# Minibinder mutations against egg-white cystatin

Target, egg-white cystatin: MSFGWGLALFCYLSLWDLARTSNVLYLEKPNSTTRPGFPRPMNTNDPGVRRAARFGVYRYNNSSNDIFLFKESCITKAMVQVVRGLKYMLNVEIGRTVCDKRGHSNLDSCDFQKKKKLQQMFRCYFEVWTVPWLQRVQVLLALCH

Starting binder: NQQQKEEIEKLLEMIYLLAKYFDQLYEEAKENGDEEMEEIYDQAMADAIELAMKLKAVKQQQQ

This is the structural model for those sequences.
């Protein structure tokens, strides 16, 4: 008597799982983003966004003639696009730090300049392409003013 | 739920391994001039990335 109940429940759950699996495949269709995907907003606190911004800052420091290193102070806008990886498009404010550029300092430990004469801030636009499964990061564009 | 967060992280790792596999297949298809398979593998990589992003969002909601 109770075996019939168990079999019916098992068959029902199995059919439900199959239907849900099919819906998962169709969930990829309802995303109306084109291929490659359209750029879309991203939370500026996202760890991937923060990491991408830091790589933009590395590019700026590498090409800068300033005595001090610059560091991201605020990520004001973040967009992401899926293109064989993740392309981040970021608006980032960067500020001069107390760390000497030649000192090879870890930026995480660098405080911003507090003396007004030494303070400098730039508004930057970064495009950073990441491929997580290859651990590859490439700064495509870094424009600061 | 700490156990669910650990399972989601394992799933994320598996999804990135799958994306790496599709990336390799994409390059082989491109080298062979097989544009149909090239597009299929490109789409598979995009779908893997989208799934990974959805799982990351679920993980953060559980904090």
């Amino acid at each position: 008597m109770s075996f019939g109940w168990g079999l019916a429940l098992f068959c029902y759950l199995s059919l439900w799982d199959l239907a849900r699996t099919s819906n998962v495949l169709y969930l990829e269709k309802p995303n109306s983003t084109t291929r490659p995907g359209f750029p879309r907003p991203m939370n500026t606190n996202d760890p991937g966004v923060r990491r991408a911004a830091r790589f933009g800052v590395y590019r700026y420091n590498n090409s800068s003639n300033d005595i001090f290193l610059f560091k991201e102070s605020c990520i004001t806008k973040a967009m992401v696009q899926v293109v064989r990886g993740l392309k981040y498009m970021l608006n980032v404010e960067i500020g001069r730090t107390v760390c000497d550029k030649r000192g090879h300092s870890n930026l995480d430990s660098c405080d911003f300049q507090k003396k007004k004469k030494l303070q400098q801030m730039f508004r930057c636009y970064f495009e950073v392409w990441t491929v997580p499964w290859l651990q590859r990061v490439q700064v495509l564009l870094a424009l600061c003013h | 739920n700490q156990q669910q967060k650990e399972e989601i992280e394992k799933l994320l790792e598996m999804i990135y391994l799958l994306a790496k596999y599709f990336d390799q297949l994409y390059e082989e298809a491109k080298e062979n001039g097989d544009e149909e398979m090239e597009e299929i593998y490109d789409q598979a990589m995009a779908d893997a990335i989208e799934l990974a992003m959805k799982l990351k969002a679920v993980k953060q909601q559980q904090q």

All structures and effects on binding described here were computed, not measured.

## Y16R + I49M

Predicted binding deteriorated after Y16R + I49M, and the starting binder remained the running best. Y16, in the binder's first helix, had rested on target P132 and W133, while I49, in the second, had touched target V82, G85, L86 and W133. The candidate had no reliable pose. A charged arginine may suit this nonpolar patch poorly, but the mutations were not separated.

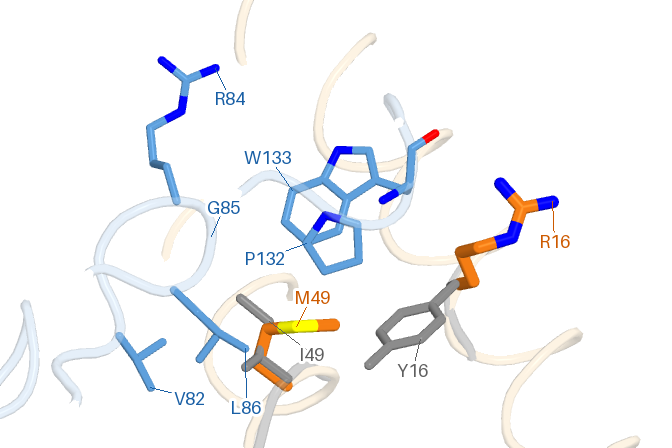
Y16R + I49M laid onto the earlier pose near target V82, R84, G85, L86, P132 and W133, with old side chains gray, new ones orange and target residues blue. Each close-up shows one of several predicted models, with close polar atoms joined by dashes; a bond that most other predictions lack is treated as absent in the text.

## M45L + K54E

In the modelled complex, M45L + K54E bound about as favorably as the running best and was not kept. In the second helix, leucine retained methionine's contact with target R84 and added W133, while position 54 only grazed the target with either charge. The pose shifted, and binder Q43 lost its hydrogen bond to target R35.

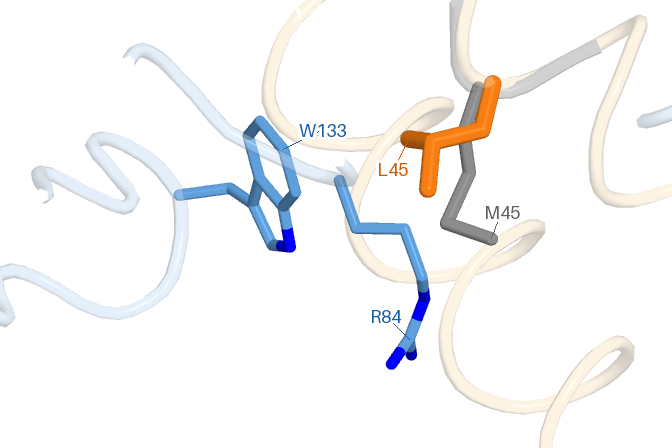
M45L beside target R84 and W133, with the old binder laid onto the new pose.

## D42V

Relative to the running best, D42V strengthened the predicted interaction and was carried forward. The second-helix aspartate had scarcely reached target R84, whereas valine lay against target P36, plausibly a better match for a nonpolar side chain. The pose shifted, bringing binder L18 onto target Y12 and binder M45 onto target W133.

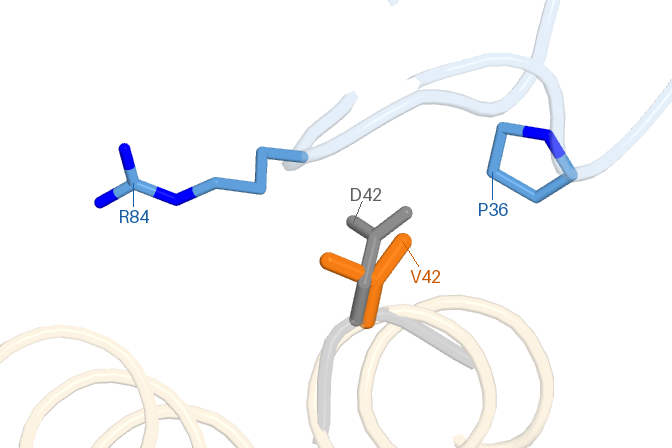
D42V near target P36 and R84, with the old binder laid onto the new pose.

## M45A

Predicted binding deteriorated sharply after M45A, which was discarded. Methionine had spanned target R84 and W133, and with alanine no dependable pose emerged. A lone methyl group was probably too short to bridge these loop residues.

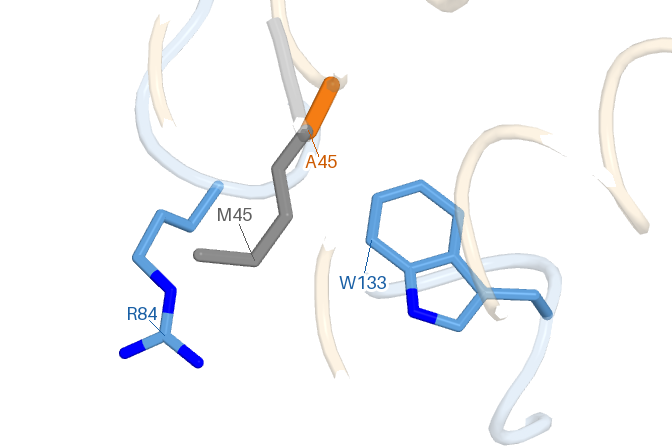
M45A beside target R84 and W133.

## L18K

In the modelled complex, L18K bound far less favorably than the running best and was dropped. The first-helix leucine had packed against Y12 in a target helix, and the lysine candidate could not be placed with confidence. Putting a charge against that largely hydrophobic surface was the likely cost.

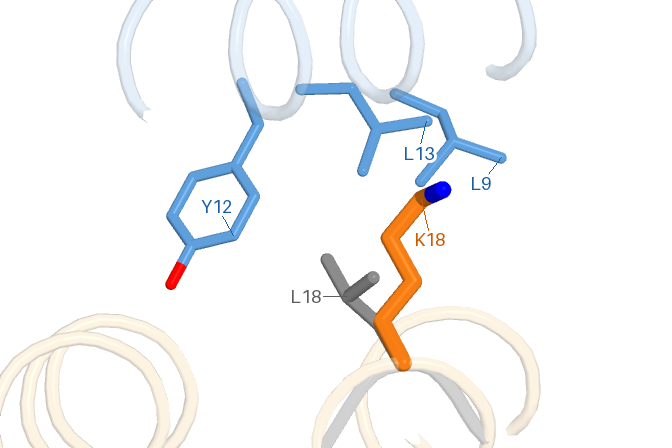
L18K laid onto the earlier pose near target L9, Y12 and L13.

## M45L

Relative to the running best, M45L weakened the predicted interaction and was not kept. Leucine touched target R84 and W133 just as methionine had. Elsewhere, binder L18 lost target Y12 and binder M53 gained target L86. Branching may have altered how the helices sat, although the earlier pairing with K54E had been tolerated before D42V.

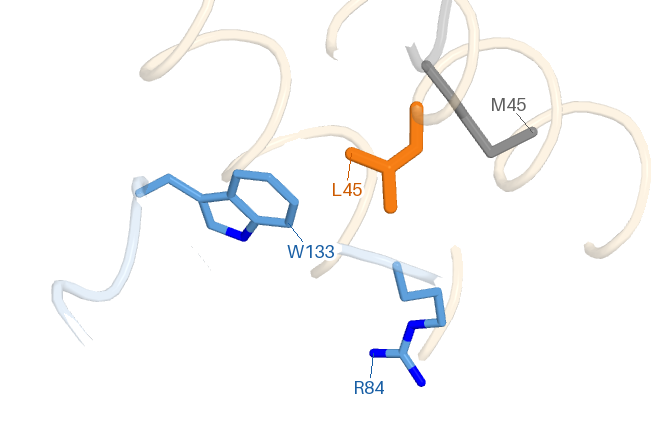
M45L beside target R84 and W133.

## A46N + V58Q

Predicted binding improved after A46N + V58Q, and both second-helix mutations were carried forward. A46 had touched target P36; asparagine instead met target V82 and hydrogen-bonded to the R84 backbone, a natural partner for an amide. Q58 brushed target N23 and V24, where valine had made no lasting contact.

In the shifted pose, binder L18 moved from target Y12 to L15, and binder Y21 gained target L7 and C11. Binder D23 and E27 lost their salt bridges to target R84. Neither mutation could be credited alone.

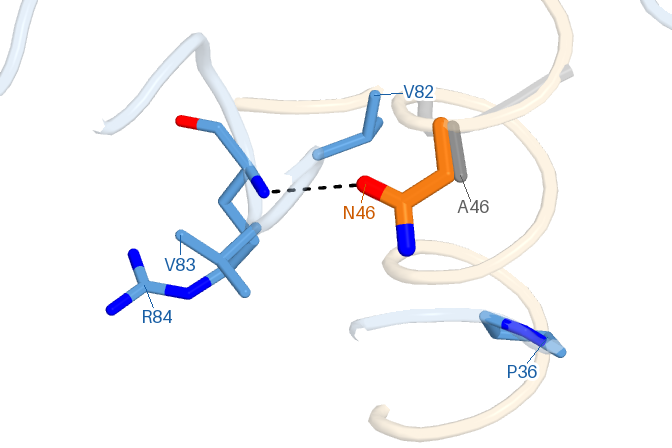
A46N near target P36, V82, V83 and R84, with the old binder laid onto the new pose.

## M45L

In the modelled complex, M45L on this new background bound far less favorably than the running best and was discarded. Leucine again preserved the contacts with target R84 and W133. Despite some gains elsewhere, binder Y21 and F22 lost target C11, and binder D23 stopped packing against target W133. Methionine's flexibility may have mattered more in this pose.

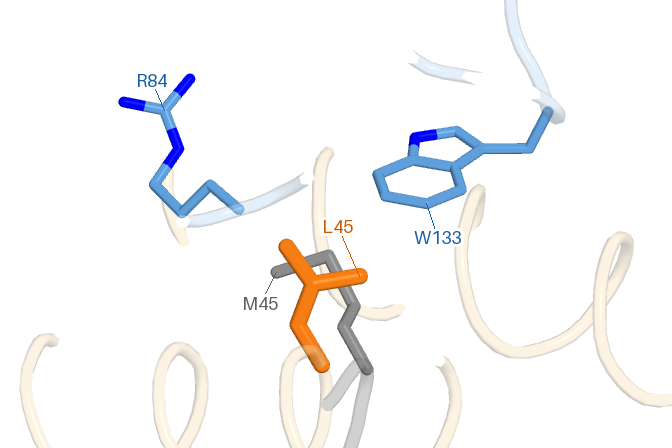
M45L beside target R84 and W133.

## I49A + A57Q

Relative to the running best, I49A + A57Q strengthened the predicted interaction, and both were kept. Isoleucine had contacted target V82, R84, G85, L86 and W133; alanine retained only W133. Farther along the second helix, Q57 skimmed target M42, where alanine had no steady partner, and binder M53 gained target V80. Less bulk at 49 may have let the helix settle, but neither mutation was tested alone.

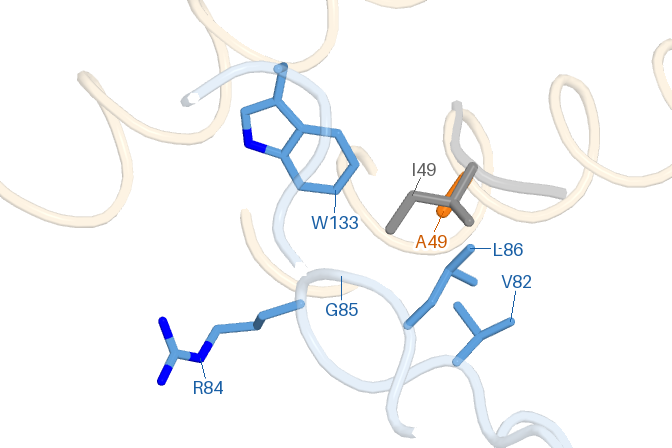
I49A near target V82, R84, G85, L86 and W133.

## L11Q + D23Q

Predicted binding deteriorated sharply after L11Q + D23Q, both in the first helix, and the pair was dropped. Q11 replaced leucine's packing against target L18 and S22 with a hydrogen bond to S22. Q23 kept aspartate's hydrogen bond to target W133 but lay against L134 instead of W133. These modest changes did not explain so large a loss.

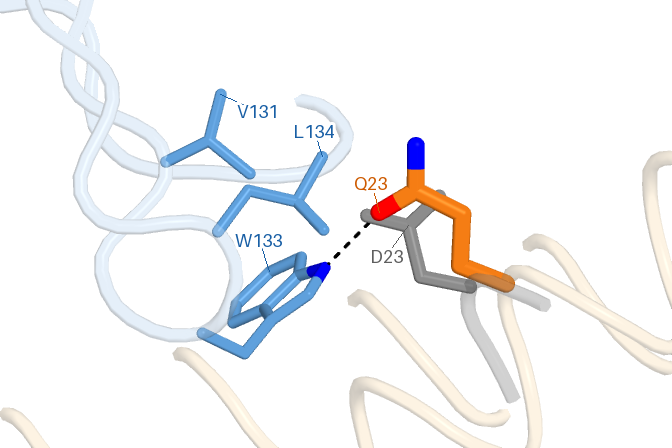
D23Q near target V131, W133 and L134.

## F22Y + A48L

In the modelled complex, F22Y + A48L bound about as favorably as the running best and was not adopted. The first-helix ring moved from target C11 and Y12 to W16, while the second-helix leucine lost alanine's contact with target L15. The pose shifted, and binder L11, M14 and I15 lost contacts with target L18 or L15. Why these losses cost so little was unclear.

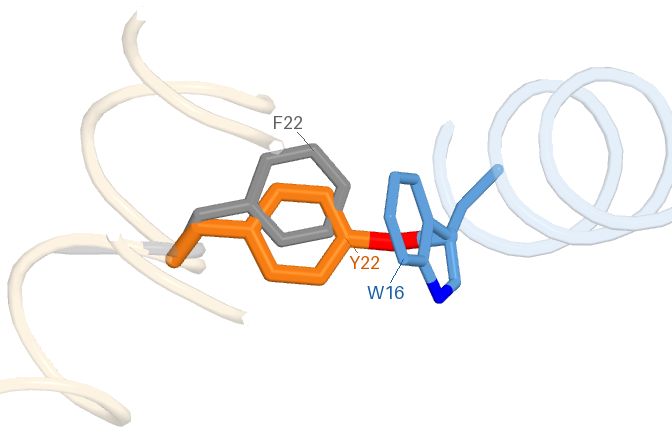
F22Y beside target W16, with the old binder laid onto the new pose.

## L11Q

Relative to the running best, L11Q made the predicted interaction neither stronger nor weaker and was not kept. Glutamine again traded packing for a hydrogen bond to target S22. Binder L51 gained target L18, and binder Q58 bonded to the target S22 backbone, possibly compensating. This pointed to D23Q, alone or in combination, as the source of the earlier pair's loss.

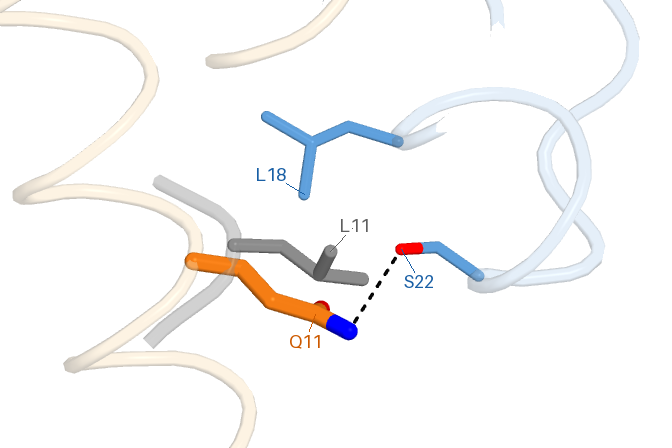
L11Q beside target L18 and S22.

## D23N

Predicted binding deteriorated after D23N, which was discarded. Aspartate had both hydrogen-bonded to and packed against target W133, whereas asparagine only grazed W133 and L134. Binder L11 also lost target L18. Since the two side chains are similar in size, the charged carboxylate was probably the better partner for the tryptophan's ring NH.

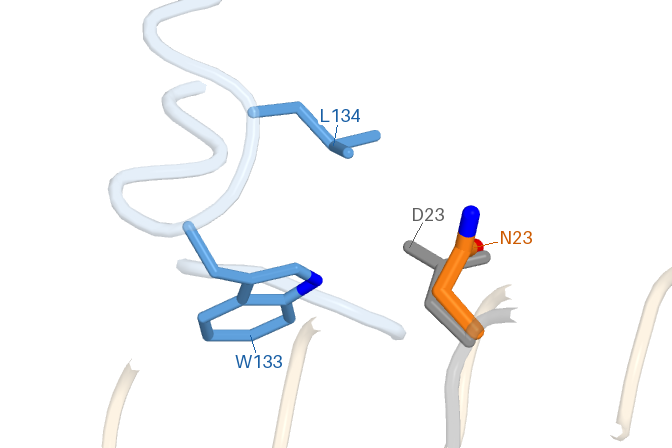
D23N near target W133 and L134, with the old binder laid onto the new pose.

## L11Q + L18K

In the modelled complex, L11Q + L18K bound far less favorably than the running best and was dropped. Binder L11 had touched target L18 and S22, and binder L18 had touched target C11 and L15; the candidate found no trustworthy pose. L11Q alone had been tolerated, so lysine against the hydrophobic target helix was again the likely cause.

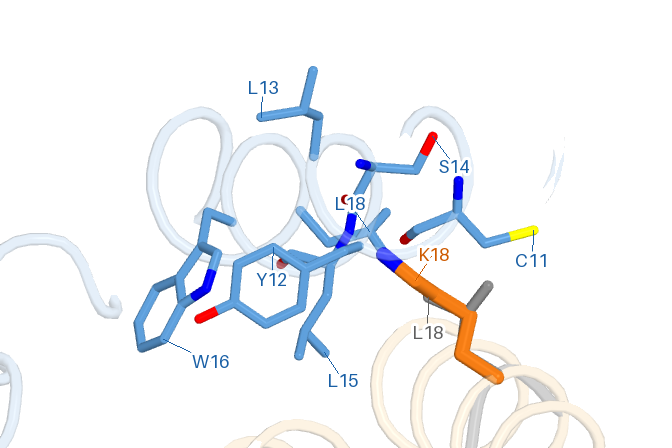
L18K laid onto the earlier pose near target C11, Y12, L15 and L18.

## D23Q + Q60A

Relative to the running best, D23Q + Q60A made the predicted interaction much weaker and was not kept. Q23 again held the hydrogen bond to target W133 while lying against L134. At the second helix's end, A60 exchanged a hydrogen bond to target D46 for contact with P47. Both D23Q candidates had fared badly, implicating that mutation, though Q60A may have contributed.

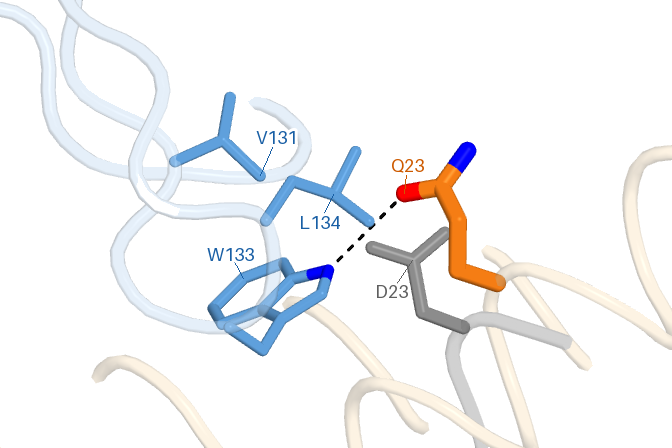
D23Q near target V131, W133 and L134.

## D23T + E28R

Predicted binding deteriorated after D23T + E28R, and the pair was discarded. Threonine kept the hydrogen bond to target W133 but lost aspartate's packing, while first-helix position 28 had no stable target contact with either residue. The pose shifted, and binder M14, L18 and Y21 lost contacts along the target helix. As with glutamine, the hydrogen bond alone seemed insufficient.

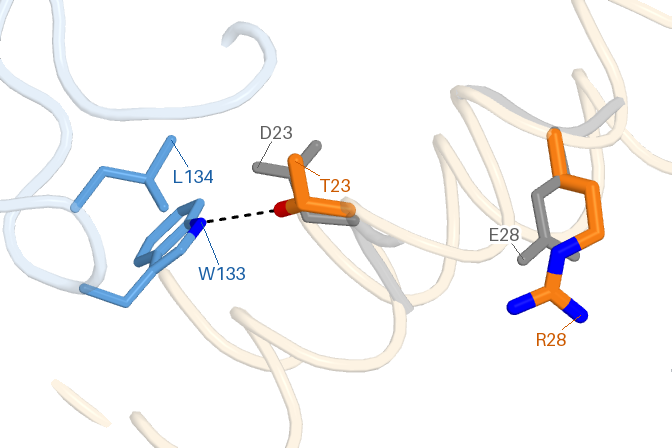
D23T + E28R with target W133 and L134, the old binder laid onto the new pose.

## What the predictions favor

The best design carried D42V, A46N, I49A, A57Q and V58Q. It had a confidently modelled interface and was predicted to bind far better than the starting binder.

Final binder: NQQQKEEIEKLLEMIYLLAKYFDQLYEEAKENGDEEMEEIYVQAMNDAAELAMKLKQQKQQQQ

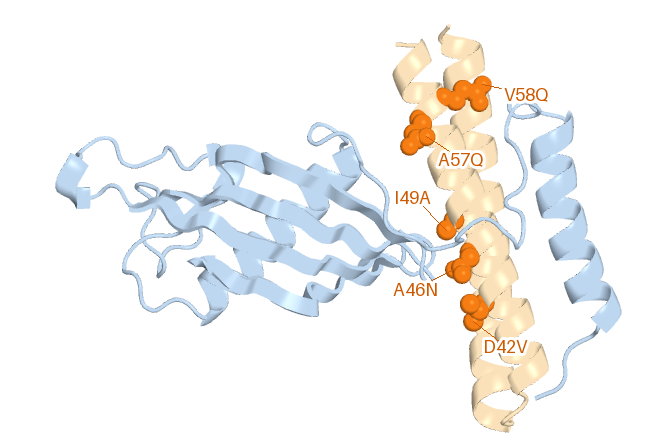
The final complex, with the target pale blue, the binder pale orange and the mutated side chains as orange spheres.

The predictions favor a binder that covers two target surfaces. Against the helix bearing target C11, Y12 and L15, they favor a nonpolar face, with leucine at binder position 18 flanked by I15, Y21 and F22. Around target R84 and W133, they favor flexible methionine at binder 45, aspartate at 23 and valine at 42. Asparagine at 46, bonding to the target backbone, and a small residue at 49 also fit, although each arrived with a second mutation. Binder Y16 on target P132 and W133, and the salt bridge from binder E50 to target R40, were present at both start and finish.

Binder position 11 tolerates glutamine. The predictions disfavor lysine at 18, alanine or leucine at 45 in the improved designs, and neutral replacements for D23, even those that keep its hydrogen bond.